# Designing a nanobody against AseR

The target is the HTH-type transcriptional repressor AseR, from Bacillota.

Target sequence: MNRLTNLFKILSDETRLRILVLLFQERCCVCELCGVLNVSQPKISKGLSKLKDLGIVADERKEKFVYYSLKSEDRALLGIIKNIVENIDAYPQLAEDRKNLSDKEKFSSQCCPSY

Starting nanobody, numbered sequentially along the chain: EVQLVESGGGLVQPGGSLRLSCAASGFDIDLYSLSWVRQAPGKGLEWIGRINPLGTVKYNPSLESLVTISRDNSKNTLYLQMNSLRAEDTATYYCARENVVSLLYEAELEYWGQGTTVTVSS

The predicted pose of the binder on its target:
């Protein structure tokens, strides 16, 4: 039961939920997340740090960029996120985030230093 | 246990077509991103394309007109359709699951199949 209740606590934060919905679809760097979600970099970095500490996301350095992706074997977590994305039109904020994700490259040159 | 088994390779004439299969077990293919990659003899790995959990596909731009990636979730199987094959398409073809960051032309893949060999020759 604690594992399941902790899962819902993770998902209950709006910024973390929006990050997970995007990363389920595509990997992103911090600048892309900031731009697509229209959320400050400190808040994005805090959300990513929490998710990384929990083993839910991973980062990788490629040249000068740091990219984040989902790294989870938790079938319940992945299934919940997939269901949310399949029904994304019921959630206007998430639908807008996905629309902006298709254009994420316009944000990538703005603030993706790896260190 | 996560397993990926490629099949469908073989000898094909130039201009021909071939469909490769990747049977997955130990996980649901609609919960992960999956990629096709290939390695020609004596060459490095070349990324072909990726399908995300929603079925959205991104391709290596140099190969986009030649290949189609699809899947059948009920069979837990990923496919690579190749058309108008040329001698330079001779390679071993692999499918792989992405658990970590993957760039469009660079894949960091955790689980690999053993590969299936395609030879394009007259």

Nothing here is measured in the lab: structures and effects on binding alike are computed predictions.

## Around CDR3

What happens when the binder takes Arg97Tyr and Leu104Ala together in CDR3? Predicted affinity falls, so the starting design remains the incumbent, the best design so far. Arg97 forms a salt bridge with the target's Glu73, which neutral tyrosine cannot reproduce, while Leu104 has no stable contact. The variant cannot be placed reliably on AseR, and the pairing leaves each mutation's share unclear.

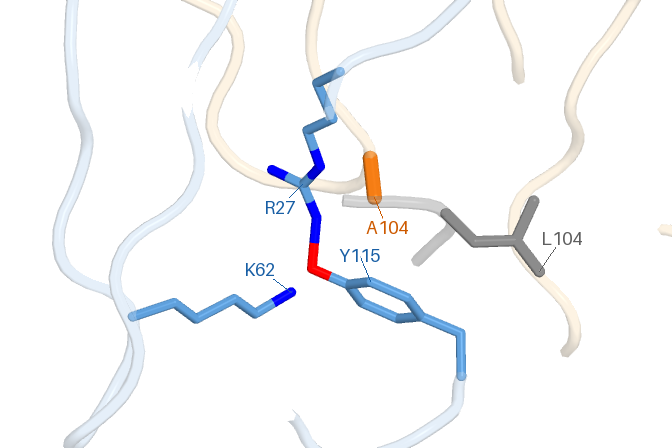
Leu104Ala is shown with the old side chain gray, the new one orange, and target residues Arg27, Lys62 and Tyr115 blue. Here and below, any dashes link polar atoms that lie close in one sampled model; some don't hold up in repeat predictions, and the text doesn't count them.

What about Arg97Gly alone? This variant is expected to be a weaker binder. Glycine removes the side chain that pairs with the target's Glu73, and the pose becomes uncertain. Both replacements of Arg97 lose its positive charge, which suggests that the salt bridge matters.

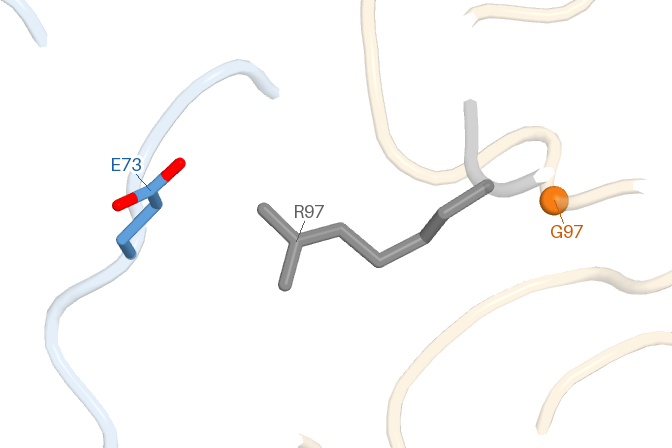
Arg97Gly is shown beside the target's Glu73.

How does Glu110Asp, at the far end of CDR3, fare? Predicted affinity drops. Glu110 lies near the like-charged Glu73 of the target, and aspartate shortens the side chain while keeping that charge. With no dependable pose for the variant, the cause stays open.

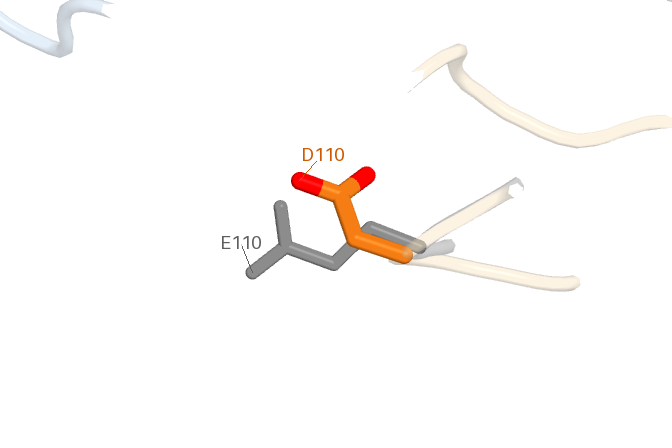
Glu110Asp is shown with no target residue close enough to draw.

## CDR1 and CDR2

Does Val57Ile, which adds one carbon in CDR2, make a difference? It does: the prediction is for weaker binding. Val57 has no lasting contact with AseR, yet the variant has no convincing placement. The contacts do not explain this.

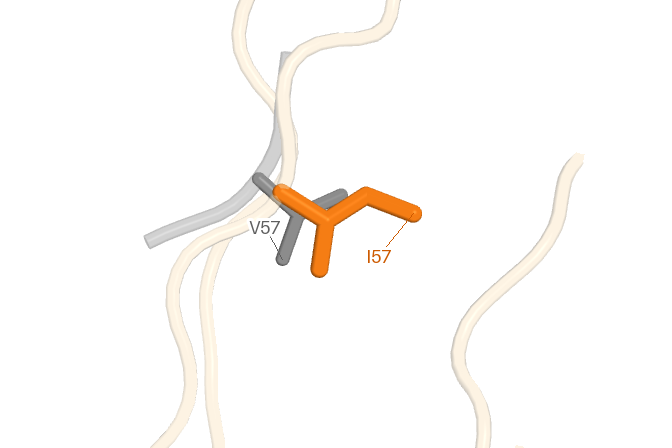
Val57Ile appears with no target residue in drawing range.

What does Leu31Tyr do in CDR1? It lowers predicted affinity. Leu31 rests against the target's Leu78 and Lys82, whose hydrocarbon portions suit an aliphatic neighbor. A larger ring with a polar tip may fit poorly there, though the variant's pose is too uncertain to show it.

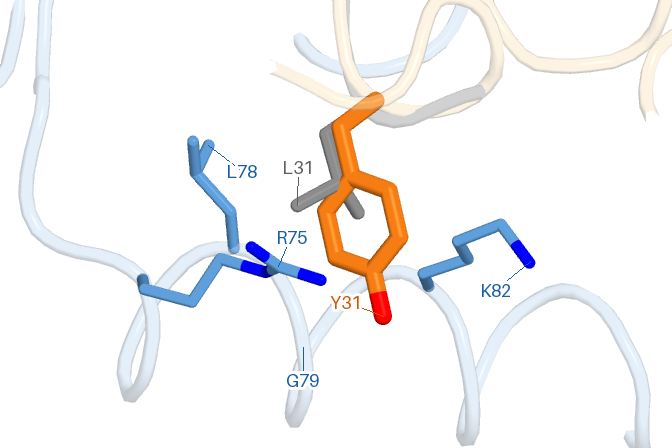
Leu31Tyr is shown with target residues Arg75, Leu78, Gly79 and Lys82.

And Arg50Tyr, in CDR2? Predicted affinity rises sharply, and this variant becomes the incumbent. Arg50 only grazes the target's Gln25 and Glu26, and tyrosine makes no steady contact, but the binder shifts position. Its Leu54 moves from the target's Gln25 onto Phe24, and its Asp30 gains a backbone hydrogen bond to the target's Lys82.

There are costs: binder Asn52 loses its hydrogen bond to the Gln25 backbone, binder Lys58 loses its salt bridge with Glu26, and the framework's Arg71 approaches the like-charged Lys82. The benefit probably comes from the new seating as a whole.

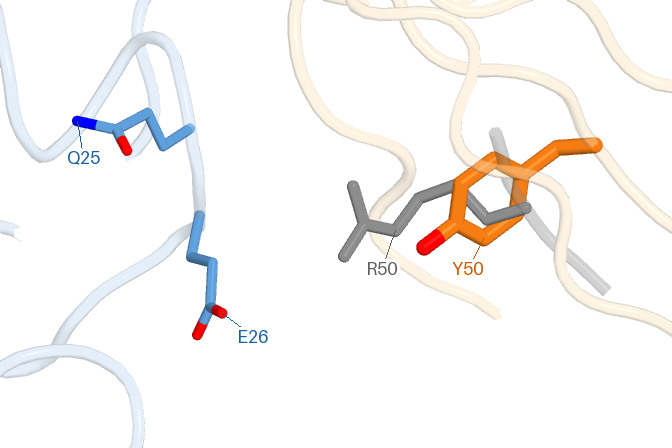
Arg50Tyr is shown with the target's Gln25 and Glu26.

## The loops facing AseR from Ser69 to Lys82

What follows from Val100Tyr in CDR3? The variant is expected to be a much stronger binder and takes over as incumbent, carrying Tyr50 along. Val100 nestles against the target's Phe24, Leu70 and Leu78 and shares a backbone hydrogen bond with Leu70. Tyrosine lies instead against the target's Ser69 and Lys71.

The pose shifts again. Binder Val101 reaches Phe24, binder Leu54 trades Phe24 and Val85 for Lys82 and Glu86, and binder Asp30 stops packing against Lys82. Plausibly, the ring finds a surface of its own while the neighboring valine takes over at the hydrophobic patch.

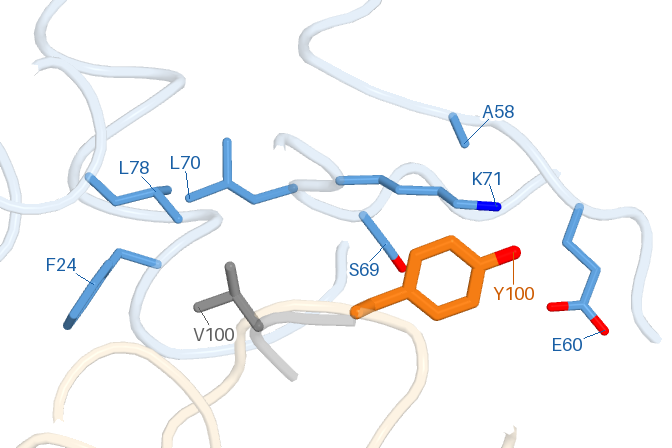
Val100Tyr is shown among target residues including Phe24, Ser69, Leu70, Lys71 and Leu78.

How does CDR1 respond to Asp30Pro with Tyr32Asn? Predicted affinity falls steeply. Asp30 holds the target's Lys82 by a salt bridge and a backbone hydrogen bond. Tyr32 hydrogen-bonds to the target's Glu73 and Ser72 backbone and leans on Leu78. Proline lacks the charge and asparagine the reach, so either could be responsible, and no trustworthy pose emerges.

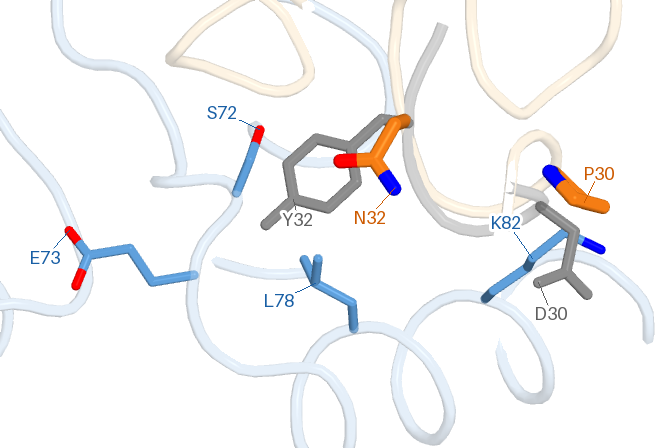
Asp30Pro and Tyr32Asn are shown with the target's Ser72, Glu73, Leu78 and Lys82.

## Along CDR3 and the edge of CDR1

What if CDR3 takes Leu104Phe? A much weaker binder is expected. In the incumbent, Leu104 now lies against the target's Glu26. A broad, rigid ring may be hard to accommodate there, but the variant cannot be positioned with confidence, so this remains an inference.

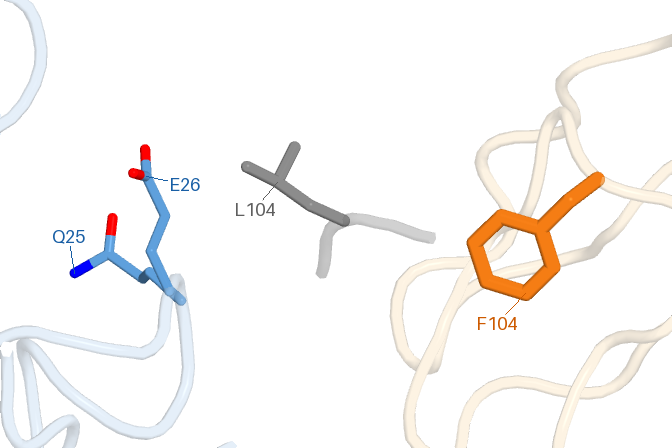
Leu104Phe is laid onto the earlier design's pose beside the target's Gln25 and Glu26.

What comes of combining Gly26His in CDR1 with Asn99Lys in CDR3? Predicted affinity rises, and both mutations pass into the new incumbent. The binder's Gly26 brushes the target's Glu73 and Arg75, while histidine has no steady partner. Asn99 scarcely reaches the target's Lys71, whereas Lys99 packs against it, presumably through its hydrocarbon stem, since both tips are positive. Binder Glu106 stops packing against the target's Arg27. The lysine contact is a tempting explanation, but this variant cannot separate the two mutations.

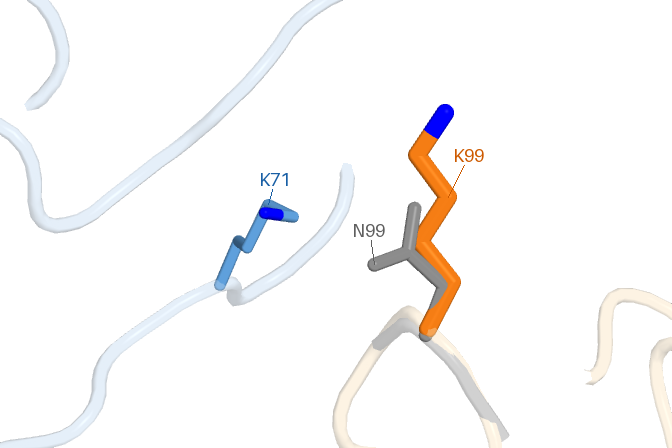
Asn99Lys is shown beside the target's Lys71.

Where does Ser102Tyr, in CDR3, leave the design? Predicted affinity is about the same, and the incumbent stays. Serine's hydrogen bond to the backbone of the target's Gln25 gives way to glancing contacts from Leu23 through Arg27 and at Ser69. Binder Glu106 regains its packing with Arg27, while binder Leu31 loses the target's Lys82. These changes may roughly cancel.

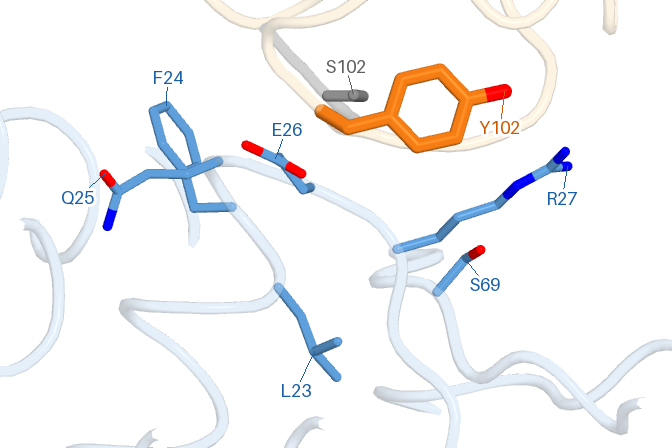
Ser102Tyr is shown with target residues Leu23 through Arg27 and Ser69.

And Ser102Thr at the same spot? Expected binding holds roughly level, so serine is retained. Threonine also has a hydroxyl and keeps the hydrogen bond to the target's Gln25 backbone. Its extra methyl apparently adds little.

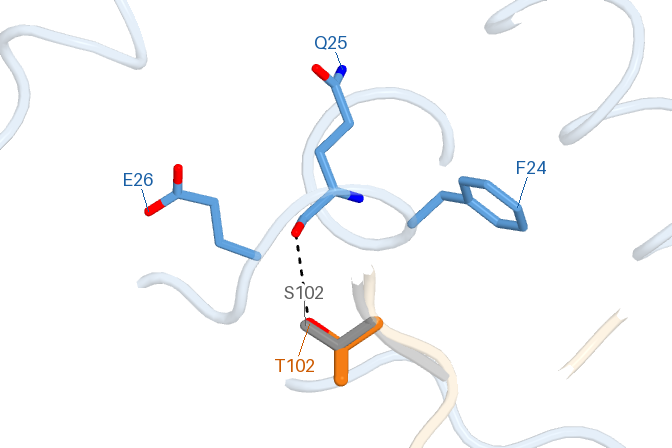
Ser102Thr is shown with the target's Phe24, Gln25 and Glu26.

What happens when Tyr100Val restores the original residue in this newer setting? Predicted affinity falls a long way. Valine still touches the target's Ser69 and Lys71, but cannot make the hydrogen bond that Tyr100 now forms with Glu60. Binder Pro53 also loses its backbone hydrogen bond to the target's Lys82, and binder Glu108 its salt bridge with Arg27. The tyrosine seems to support contacts well beyond its own.

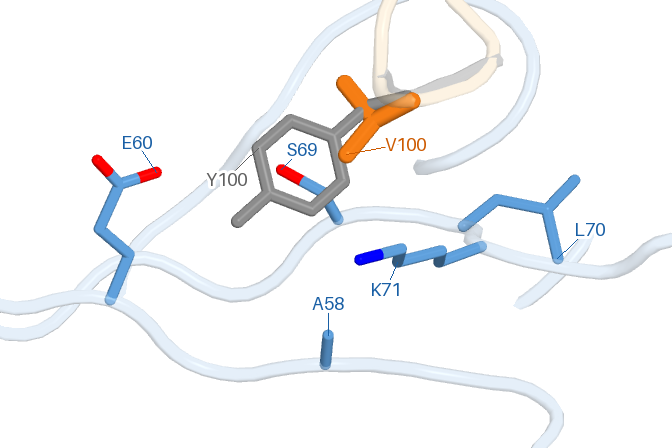
Tyr100Val is shown with the target's Ala58, Glu60, Ser69, Leu70 and Lys71.

How do His26Gly in CDR1 and Leu104Phe in CDR3 fare together? The variant is expected to be a weaker binder. The restored glycine skims the target's Arg75, where histidine had no stable contact. Phenylalanine lies against the target's Glu26 as leucine does, and binder Glu106 again packs against Arg27. These contacts offer no clear cause. Both variants carrying Phe104 lose ground, which casts suspicion on it, although losing His26 may contribute.

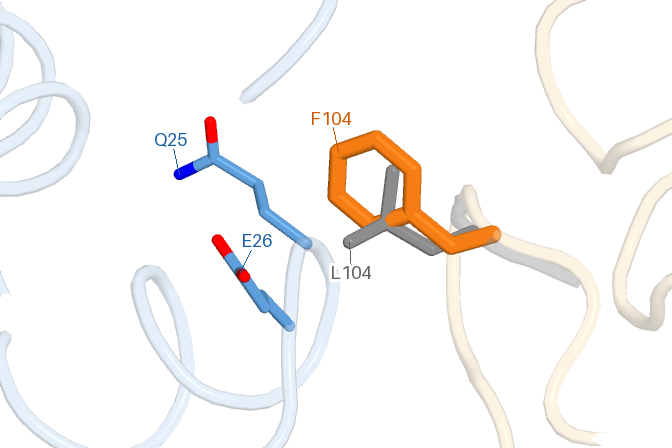
Leu104Phe is shown next to the target's Gln25 and Glu26.

What does Tyr100Arg, a positive charge in CDR3, bring? It brings a large fall in predicted affinity. Arginine forms a salt bridge with the target's Glu60 and a hydrogen bond to Ser69, but gives up the ring's packing against Ser69 and Lys71. Binder Asp30 gains packing with the target's Lys82, while binder Pro53 loses its bond to that lysine and binder Leu31 leaves Arg75. Taken with the valine result, this suggests that the site prefers a flat ring with a polar tip.

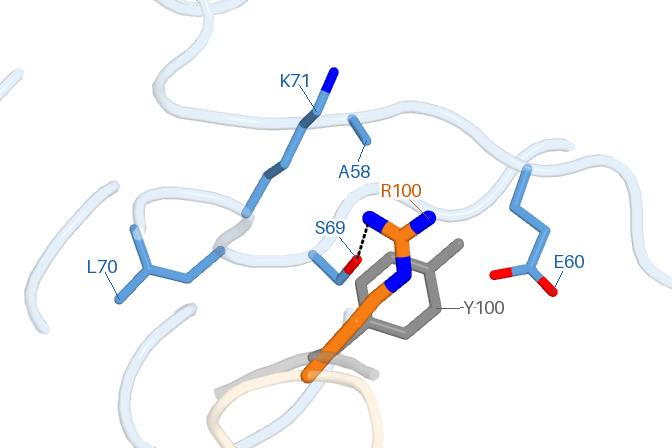
Tyr100Arg is shown among target residues including Glu60, Ser69 and Lys71.

## CDR2 beside AseR's Phe24

What is the effect of Asn52His in CDR2? The variant is expected to be a far weaker binder. Asn52 has no steady contact in the incumbent, while histidine hydrogen-bonds to the backbone of the target's Phe24 and Gln25 and rests on Phe24. Binder Leu54 also gains Phe24 but leaves Glu86, and the binder's Pro53 and Leu103 lose their backbone hydrogen bonds with Lys82 and Phe24, respectively. The new contacts appear to displace more valuable ones.

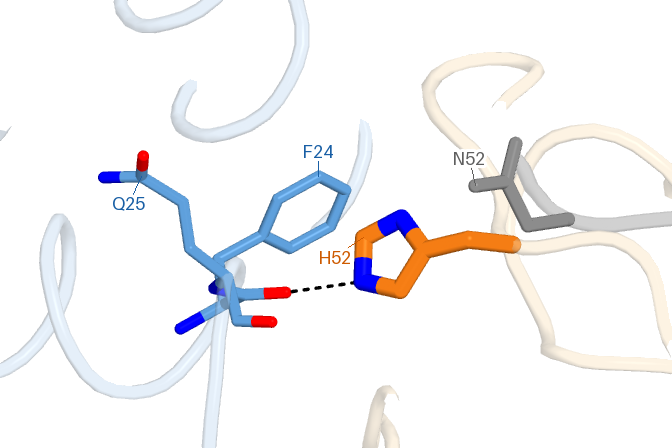
Asn52His is shown with the target's Phe24 and Gln25.

## The whole interface

The best design carries Gly26His, Arg50Tyr, Asn99Lys and Val100Tyr. It has a confidently modelled interface and is expected to be a much stronger binder than the start.

Its sequence: EVQLVESGGGLVQPGGSLRLSCAASHFDIDLYSLSWVRQAPGKGLEWIGYINPLGTVKYNPSLESLVTISRDNSKNTLYLQMNSLRAEDTATYYCAREKYVSLLYEAELEYWGQGTTVTVSS

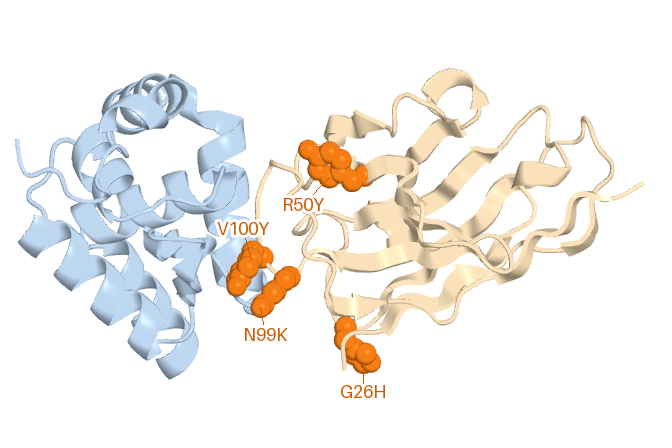
The whole complex is shown with AseR pale blue, the binder pale orange, and side chains that differ from the start as orange spheres.

The predictions favor a CDR3 that combines packing with backbone pairing. Tyrosine at binder position 100 covers AseR's Ser69 and Lys71 and bonds to Glu60. Small, hydrophobic Val101 fills Val100's original role against the target's Phe24, Leu70 and Leu78, while Leu103 pairs with the backbone of Phe24 and Gln25. Leucine is preferred to phenylalanine at 104, whereas 102 tolerates serine, threonine or tyrosine.

Around this core, the predictions favor complementary charges. The binder's Asp28, Asp30 and Arg97 meet the target's Arg75, Lys82 and Glu73, respectively, and its Glu106, Glu108 and Glu110 engage the basic Arg27, Lys62 and Lys71. In CDR1, aliphatic Leu31 and aromatic Tyr32 cover the target's Leu78. Binder Tyr50 seems to help indirectly through the pose, and His26 and Lys99 are supported as a pair.

The predictions argue against removing the charge at binder position 97, replacing Asp30 and Tyr32 together, or putting rings at 31, 52 or 104. Even the mild Val57Ile and Glu110Asp are disfavored in the starting design. As Arg100 and His52 illustrate, a new salt bridge or hydrogen bond needs to be weighed against the contacts lost elsewhere.